# A minibinder against RNA polymerase subunit F

We began with a 72-residue minibinder, built from strands and a helix, that had no reliably predicted position on its target, DNA-directed RNA polymerase subunit F from Candidatus Pacearchaeota. Every structure and outcome here was computed, and none was tested at the bench.

Target sequence: MILDMKPVSLAEVKEIIKNMDEKKSLEDYLKKFNKLSNEKADKLKESVKGLDNPKIREDDFIKLADFVPKTSEDINKIFNDVSLNEEEINALLEILKEY

Starting binder: SLSAADYDYERILIQLSPAPSAADLRFFRNFADPFRRSSQVADVREYEEISRKTGDRTPQAIVTLKVPKKNQ

Structure prediction before any mutation:
Amino acid sequence: MILDMKPVSLAEVKEIIKNMDEKKSLEDYLKKFNKLSNEKADKLKESVKGLDNPKIREDDFIKLADFVPKTSEDINKIFNDVSLNEEEINALLEILKEY
Amino acid sequence: SLSAADYDYERILIQLSPAPSAADLRFFRNFADPFRRSSQVADVREYEEISRKTGDRTPQAIVTLKVPKKNQ
């Protein structure tokens, strides 16, 4: 039986591979590129959800938590389907600067 | 290996950052290979999402995991 598909953060991938064999290179990559702990990633996602912006979807929360963009240019790379106005981008930047 | 009666499937989506470097792309290929070798993985599919705004490529993998059935 096939359950639903869900996007996962790099932090969640670390838990998924926990019991896999031959994972050293994966763990080394995740250590290098996974910027936030699970706890901080959850807090970031909740803060972004608190904006109540319908343009920001679940896969966008994941990308924000993985890459922690610090500039409007980087935010615009994440939101390739929608256009955020200056106010919306600044709201995200205010949240992201704390991480 | 195991029949479908022994487990359910869960699919996960794993993404790299948009516009990855050549080193990031090589890692992504290496990242997916251990999943392909694991007995806990039924399938790995790779593709790219392409931004309509910038043309940037976001490499993605969909991994189908075998999960134990709930006892019901």

All replacements were in the binder. Each variant was made from, and compared with, the best design so far, which we call the template.

## The binder's strands and helix

Variant 1 made Tyr7→Phe + Arg11→Asp + Gln15→Asp, along the first strand and the following loop, where no contacts could yet be assigned. It ranked lower than the start. Its placement was also uncertain, leaving no structural explanation.

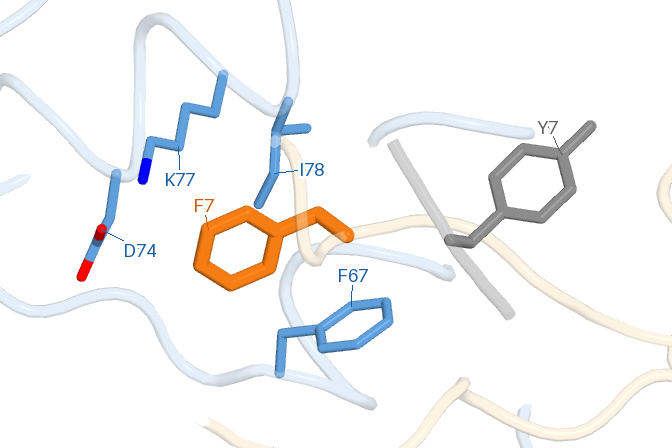
Tyr7→Phe near target Phe67, Lys77 and Ile78, with the old binder laid onto the new pose, the old side chain gray, the new one orange and target residues blue. Dashes in these pictures mark polar contacts in a single prediction; some don't hold up in repeat predictions, and the text doesn't count them.

Variant 2, Ser51→Leu + Lys53→Met, made two polar residues hydrophobic, in the second strand and the loop beyond it. The predicted effect was negative, and neither design sat reliably enough to show why.

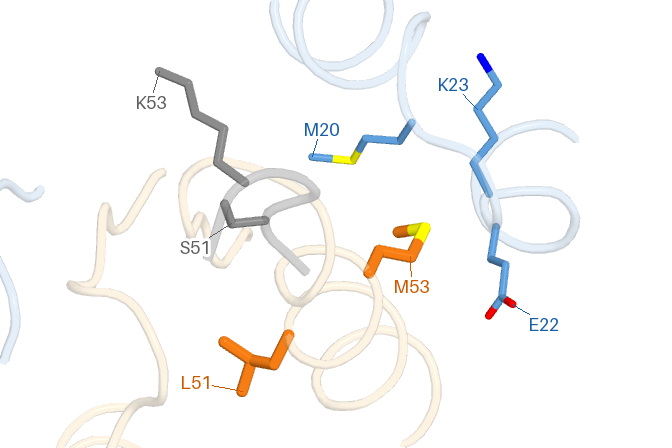
Ser51→Leu + Lys53→Met near target Met20, Glu22 and Lys23, with the old binder laid onto the new pose.

Variant 3, Ile14→Trp + Phe27→Val + Phe35→Val, enlarged a first-strand residue and removed two rings from the helix. It ranked lower, again with no trustworthy contacts to interpret.

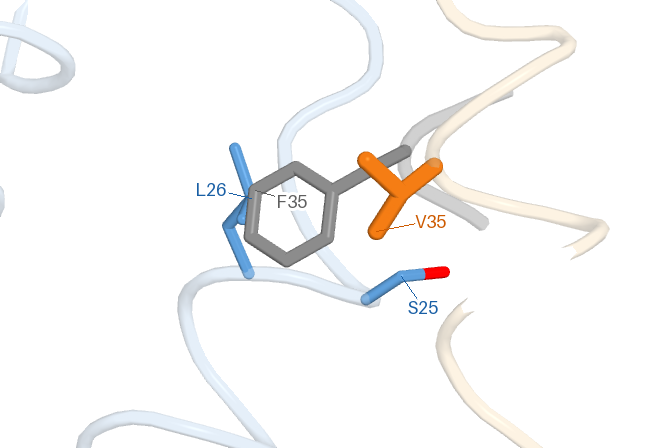
Phe35→Val near target Ser25 and Leu26, with the old binder laid onto the new pose.

Variant 4 made Pro34→Gly + Glu49→Met, in the helix and second strand, where neither residue had a defined partner. The predicted effect was strongly positive, and this became the template. The binder now had a definite position, with Gly34 grazing target Glu22, Ser25 and Leu26, and Met49 grazing target Lys63 and Asn80. Proline lacks the amide hydrogen that helical hydrogen bonds need, so removing it may have let the helix settle, though the two replacements were not separated.

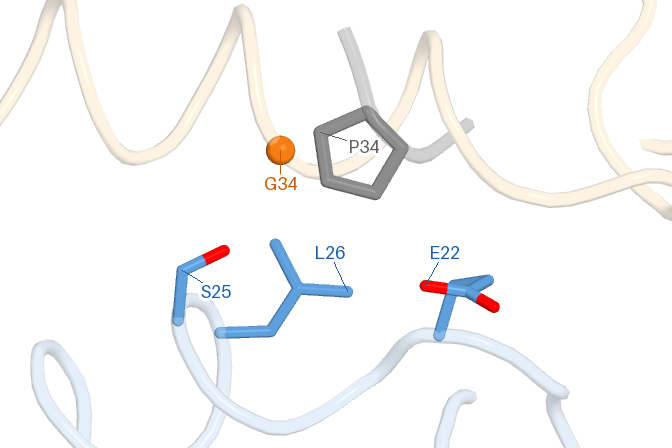
Pro34→Gly beside target Glu22, Ser25 and Leu26.

## The helix face and the loop before it

Variant 5 was Gln15→Phe + Phe27→Ala + Tyr47→Gly. Loop residue Gln15 had rested on target Lys63, and helix residue Phe27 on target Tyr29, Lys32 and Phe33, while Tyr47 in the second strand had no consistent partner. The variant ranked higher, and all three replacements were carried forward. Phe15 reached target Pro7, Asp59, Ile62 and Lys63, and Ala27 still met target Tyr29 and Phe33. Elsewhere, binder Tyr9 gained backbone hydrogen bonds to target Met1 and Leu3, and binder Phe31 reached target Leu30. The new ring plausibly buried more nonpolar surface, but the credit belonged to the set.

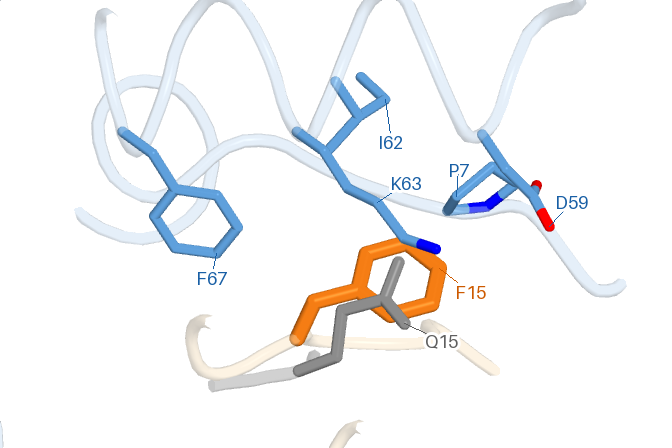
Gln15→Phe among target Pro7, Asp59, Ile62, Lys63 and Phe67.

Variant 6 made Phe31→Ile + Ser38→Lys. Phe31 had lain against target Leu26, Tyr29 and Leu30, and Ser38, just past the helix, had hydrogen-bonded to target Asp21. It ranked far lower. The binder could no longer be placed reliably, perhaps because isoleucine lacked the ring's reach and lysine was too long to copy serine's bond.

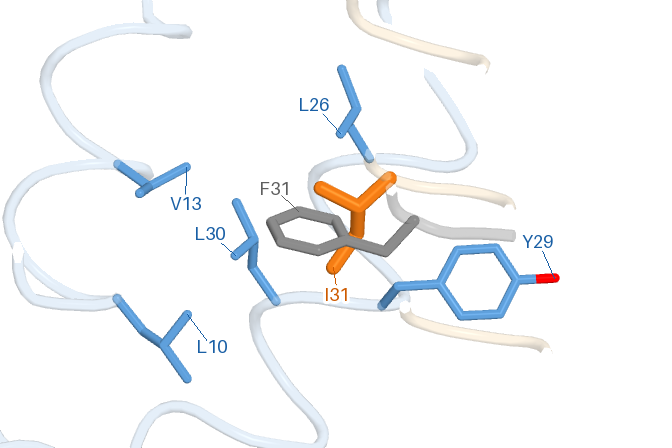
Phe31→Ile among target Leu10, Val13, Leu26, Tyr29 and Leu30.

Variant 7, Leu16→Met + Asp56→Ser, changed a loop residue that skimmed target Tyr29 and Phe67 and a third-strand residue that skimmed target Lys77. The predicted effect was roughly neutral, so the template stayed. Met16 leaned on target Phe33, and Ser56 kept the faint contact with target Lys77, suggesting that both positions were peripheral.

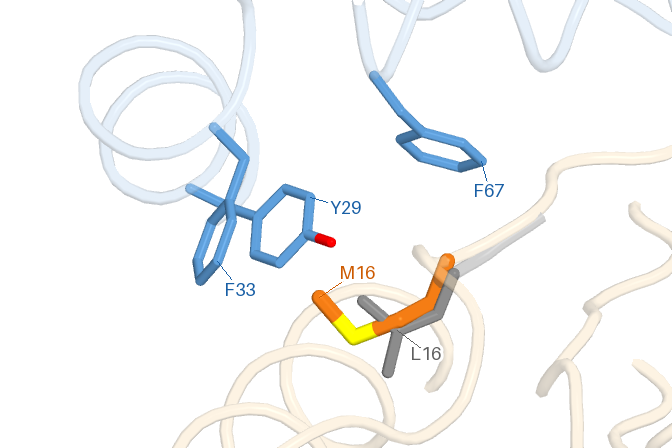
Leu16→Met near target Tyr29, Phe33 and Phe67.

## The paired strand and the helix with its flanking loops

Variant 8 was Asp8→Met + Ile12→Ser + Gln40→Leu. In the first strand, Asp8 had touched target Leu3, and Ile12 target Val8 and Ile16. Loop residue Gln40 had bonded to the backbone of target Asn19 and rested on target Met20. The predicted effect was strongly negative. Met8 found no stable partner, Ser12 kept only target Val8, and Leu40 made just glancing contacts. Binder Tyr9 and Phe15 also lost contacts, so reduced hydrophobic burial and missing hydrogen bonds may have loosened the wider interface.

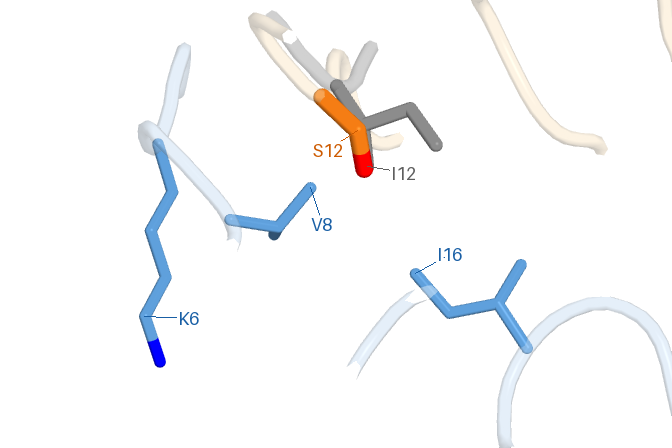
Ile12→Ser beside target Lys6, Val8 and Ile16.

Variant 9, Phe31→Tyr + Ser39→Asp, altered the ring lying on target Leu26, Tyr29 and Leu30, and a loop serine hydrogen-bonded to target Asp21. It ranked lower. Tyr31 no longer reached target Leu30, and neither Asp39 nor binder Ser38 bonded to target Asp21, although binder Glu10 gained a salt bridge with target Lys6. A hydroxyl probably suited the nonpolar patch poorly, and the two aspartates may have repelled each other.

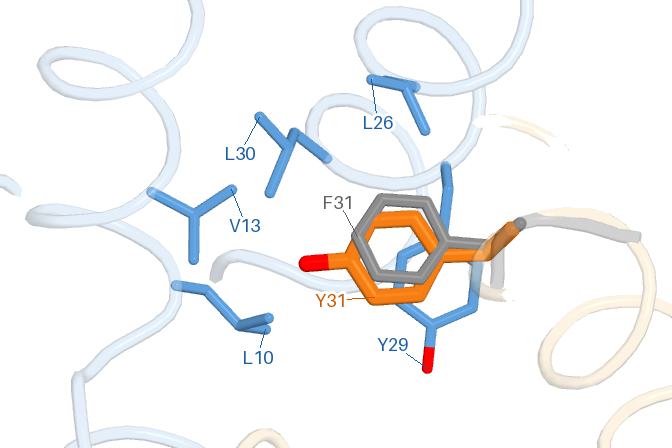
Phe31→Tyr among target Leu10, Val13, Leu26, Tyr29 and Leu30.

Variant 10 made Arg11→Phe + Phe31→Asn. Arg11 had lain on target Ile2 and Met5 and paired its backbone with target Lys6, while Phe31 occupied the patch around target Leu26. This one ranked far lower, with no dependable placement left. A small polar residue at 31 was a plausible cause, though the strand replacement could also have contributed.

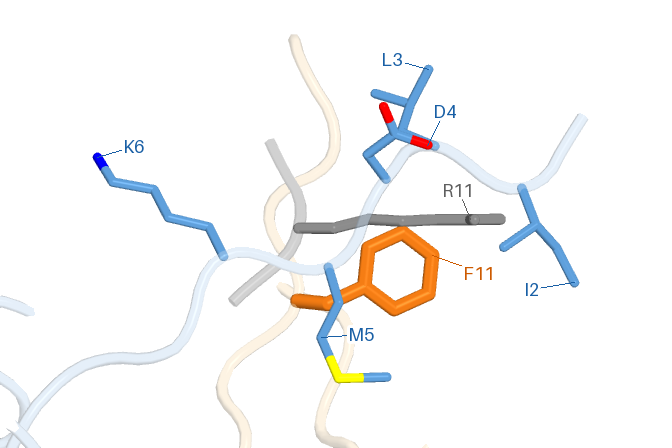
Arg11→Phe alongside target Ile2 through Lys6.

Variant 11 was Asp8→Ala + Phe15→Thr + Pro18→Gly. Asp8 had met target Leu3, Phe15 the site around target Pro7 and Ile62, and loop residue Pro18 target Lys77. The predicted effect was negative. Ala8 and Gly18 had no lasting contacts, Thr15 only brushed target Asp66, and binder Tyr9 lost its backbone pairing. The smaller side chains apparently gave up more than new contacts at binder Ser17 and Ser38 returned.

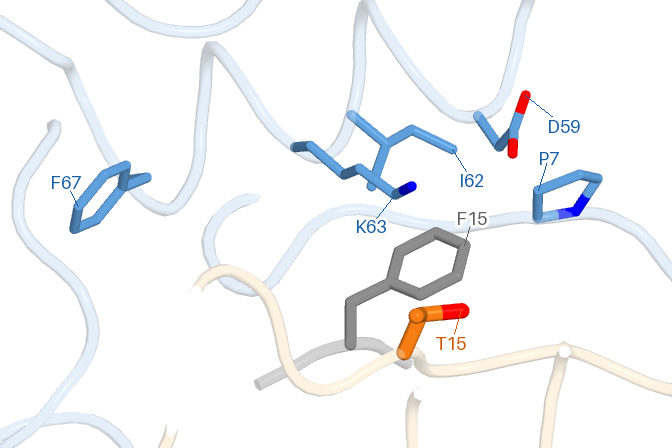
Phe15→Thr near target Pro7, Asp59, Ile62, Lys63 and Phe67.

Variant 12 made Phe35→Tyr + Arg37→Lys in the helix. Phe35 had sat against target Ile17 and Leu26, while Arg37 lay on target Glu22 and hydrogen-bonded to target Ser25. It ranked far lower. Tyr35 added a contact with target Met20, but Lys37 lost the hydrogen bond, and binder Phe31 shifted from target Leu30 to target Val13. Burying a hydroxyl or losing arginine's reach could have made these conservative replacements costly.

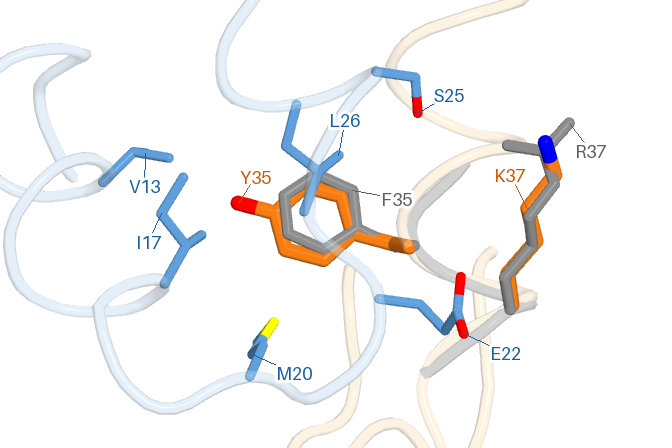
Phe35→Tyr + Arg37→Lys near target Ile17, Met20, Glu22, Ser25 and Leu26.

## The edges of the interface

Variant 13 was Glu10→Ile + Met49→Glu. In the first strand, Glu10 had only grazed target Asp4 and Lys6, and Met49 by now had no consistent partner. The predicted effect was positive, making this the template. Ile10 merely brushed target Asp4, whereas Glu49, the starting residue restored, formed a salt bridge with target Lys63 and a hydrogen bond to target Asn80. Those bonds offered the likeliest explanation, although Ile10 was not tested alone. They also hinted that the gain in variant 4 had come from position 34.

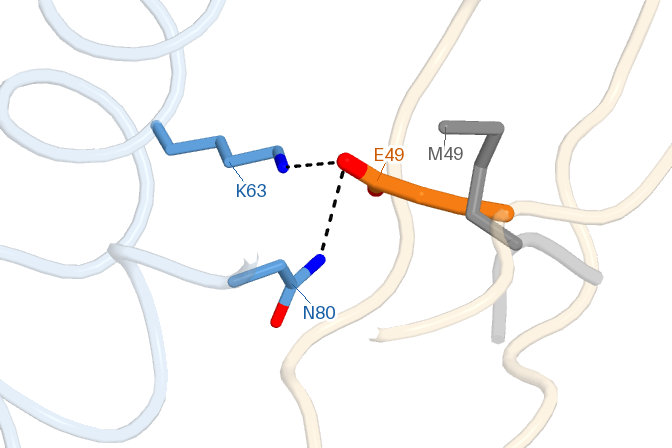
Met49→Glu beside target Lys63 and Asn80.

Variant 14, Ser17→Leu + Gln40→Asn, changed loop residues that rested on target Phe67 and Met20, respectively. It ranked lower. Leu17 moved to target Phe33, and Asn40 stayed on target Met20, but binder Val41 lost that same partner and binder Glu49 lost its bond to target Asn80. Small shifts in the loops may have spread across the interface.

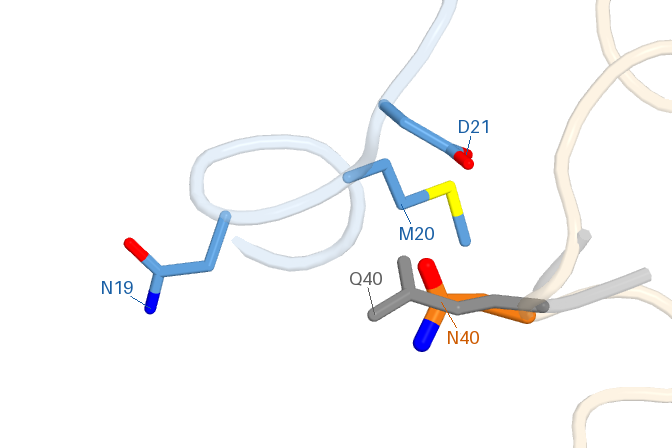
Gln40→Asn beside target Asn19, Met20 and Asp21.

Variant 15 was Asp8→Glu + Gly34→Ala + Lys53→Arg. Asp8 had touched target Leu3, Gly34 had skimmed the surface around target Ser25, and Lys53 had hydrogen-bonded to the target backbone at Phe79, Asn80 and Val82. The predicted effect was strongly negative. Glu8 lost its contact, Ala34 pressed on target Leu26, and Arg53 bonded to the backbone of target Asn76 and Phe79. Binder Arg37 traded its bond to target Ser25 for a salt bridge with target Glu22, and binder Phe15 and Phe31 lost some packing. The added methyl may have displaced the helix, or arginine may have fitted the target loop less well.

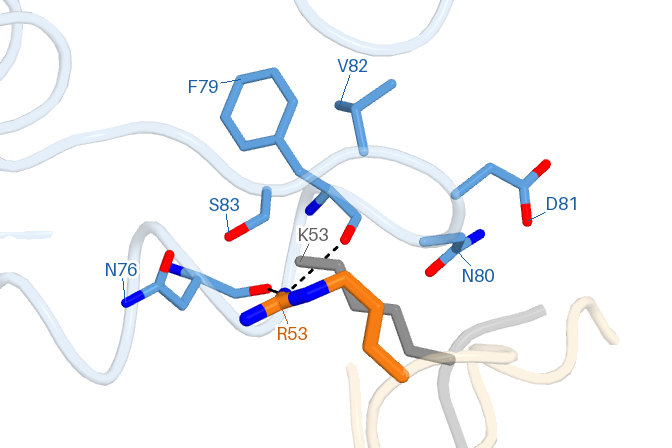
Lys53→Arg near target Asn76, Phe79, Asn80 and Val82.

Variant 16 made Asp8→Phe + Arg52→Gln. Asp8 had rested on target Leu3, and loop residue Arg52 had lain against target Asp81, bonding to it through the backbone. The variant ranked far lower. Phe8 still met target Leu3, but Gln52 only brushed target Asn80, binder Phe15 lost target Pro7 and Ile62, and binder Glu49 came close to the like-charged target Asp59. Losing the hold on target Asp81 may have let the binder slip, though either replacement could have been responsible.

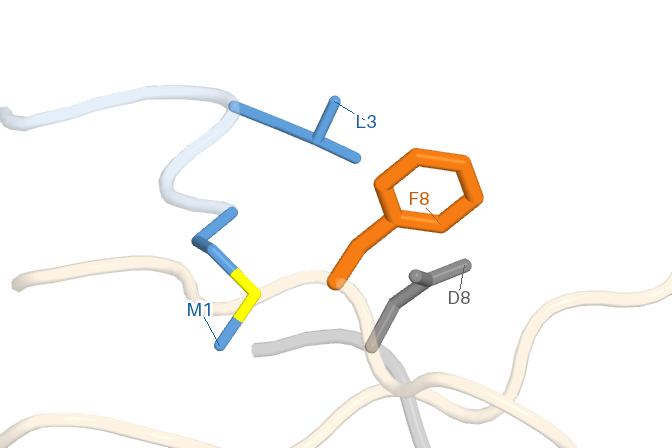
Asp8→Phe beside target Met1 and Leu3.

## The interface as a whole

Variant 13 was the best design and ranked far higher than the start, with a confidently predicted interface. It carried Glu10→Ile + Gln15→Phe + Phe27→Ala + Pro34→Gly + Tyr47→Gly.

Final binder: SLSAADYDYIRILIFLSPAPSAADLRAFRNFADGFRRSSQVADVREGEEISRKTGDRTPQAIVTLKVPKKNQ

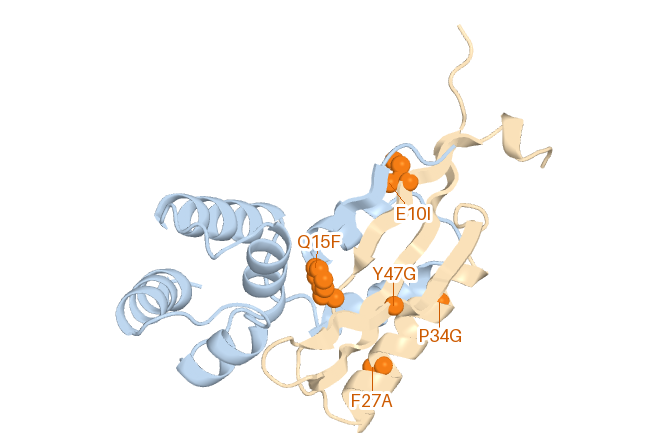
The final complex, with the target pale blue, the binder pale orange and side chains that differ from the start as orange spheres.

Because replacements always came in groups, the preferences at single positions remained inferences. The predictions favored a binder strand whose backbone, at 9, 11 and 13, paired with the target's N-terminal stretch, supported by a hydrophobic Ile12. They favored phenylalanine at binder 15, against target Pro7 and Ile62, and at 31 and 35, around target Leu26, with glycine at 34.

Around that core, they favored specific polar partners: binder Arg37 for target Ser25, binder Ser38 and Ser39 for target Asp21, binder Glu49 for target Lys63, and binder Arg52 and Lys53 for the target loop around Asn80. They argued against proline at 34, against shrinking the core rings or adding hydroxyls at 31 and 35, and against charged residues in place of the serines facing target Asp21.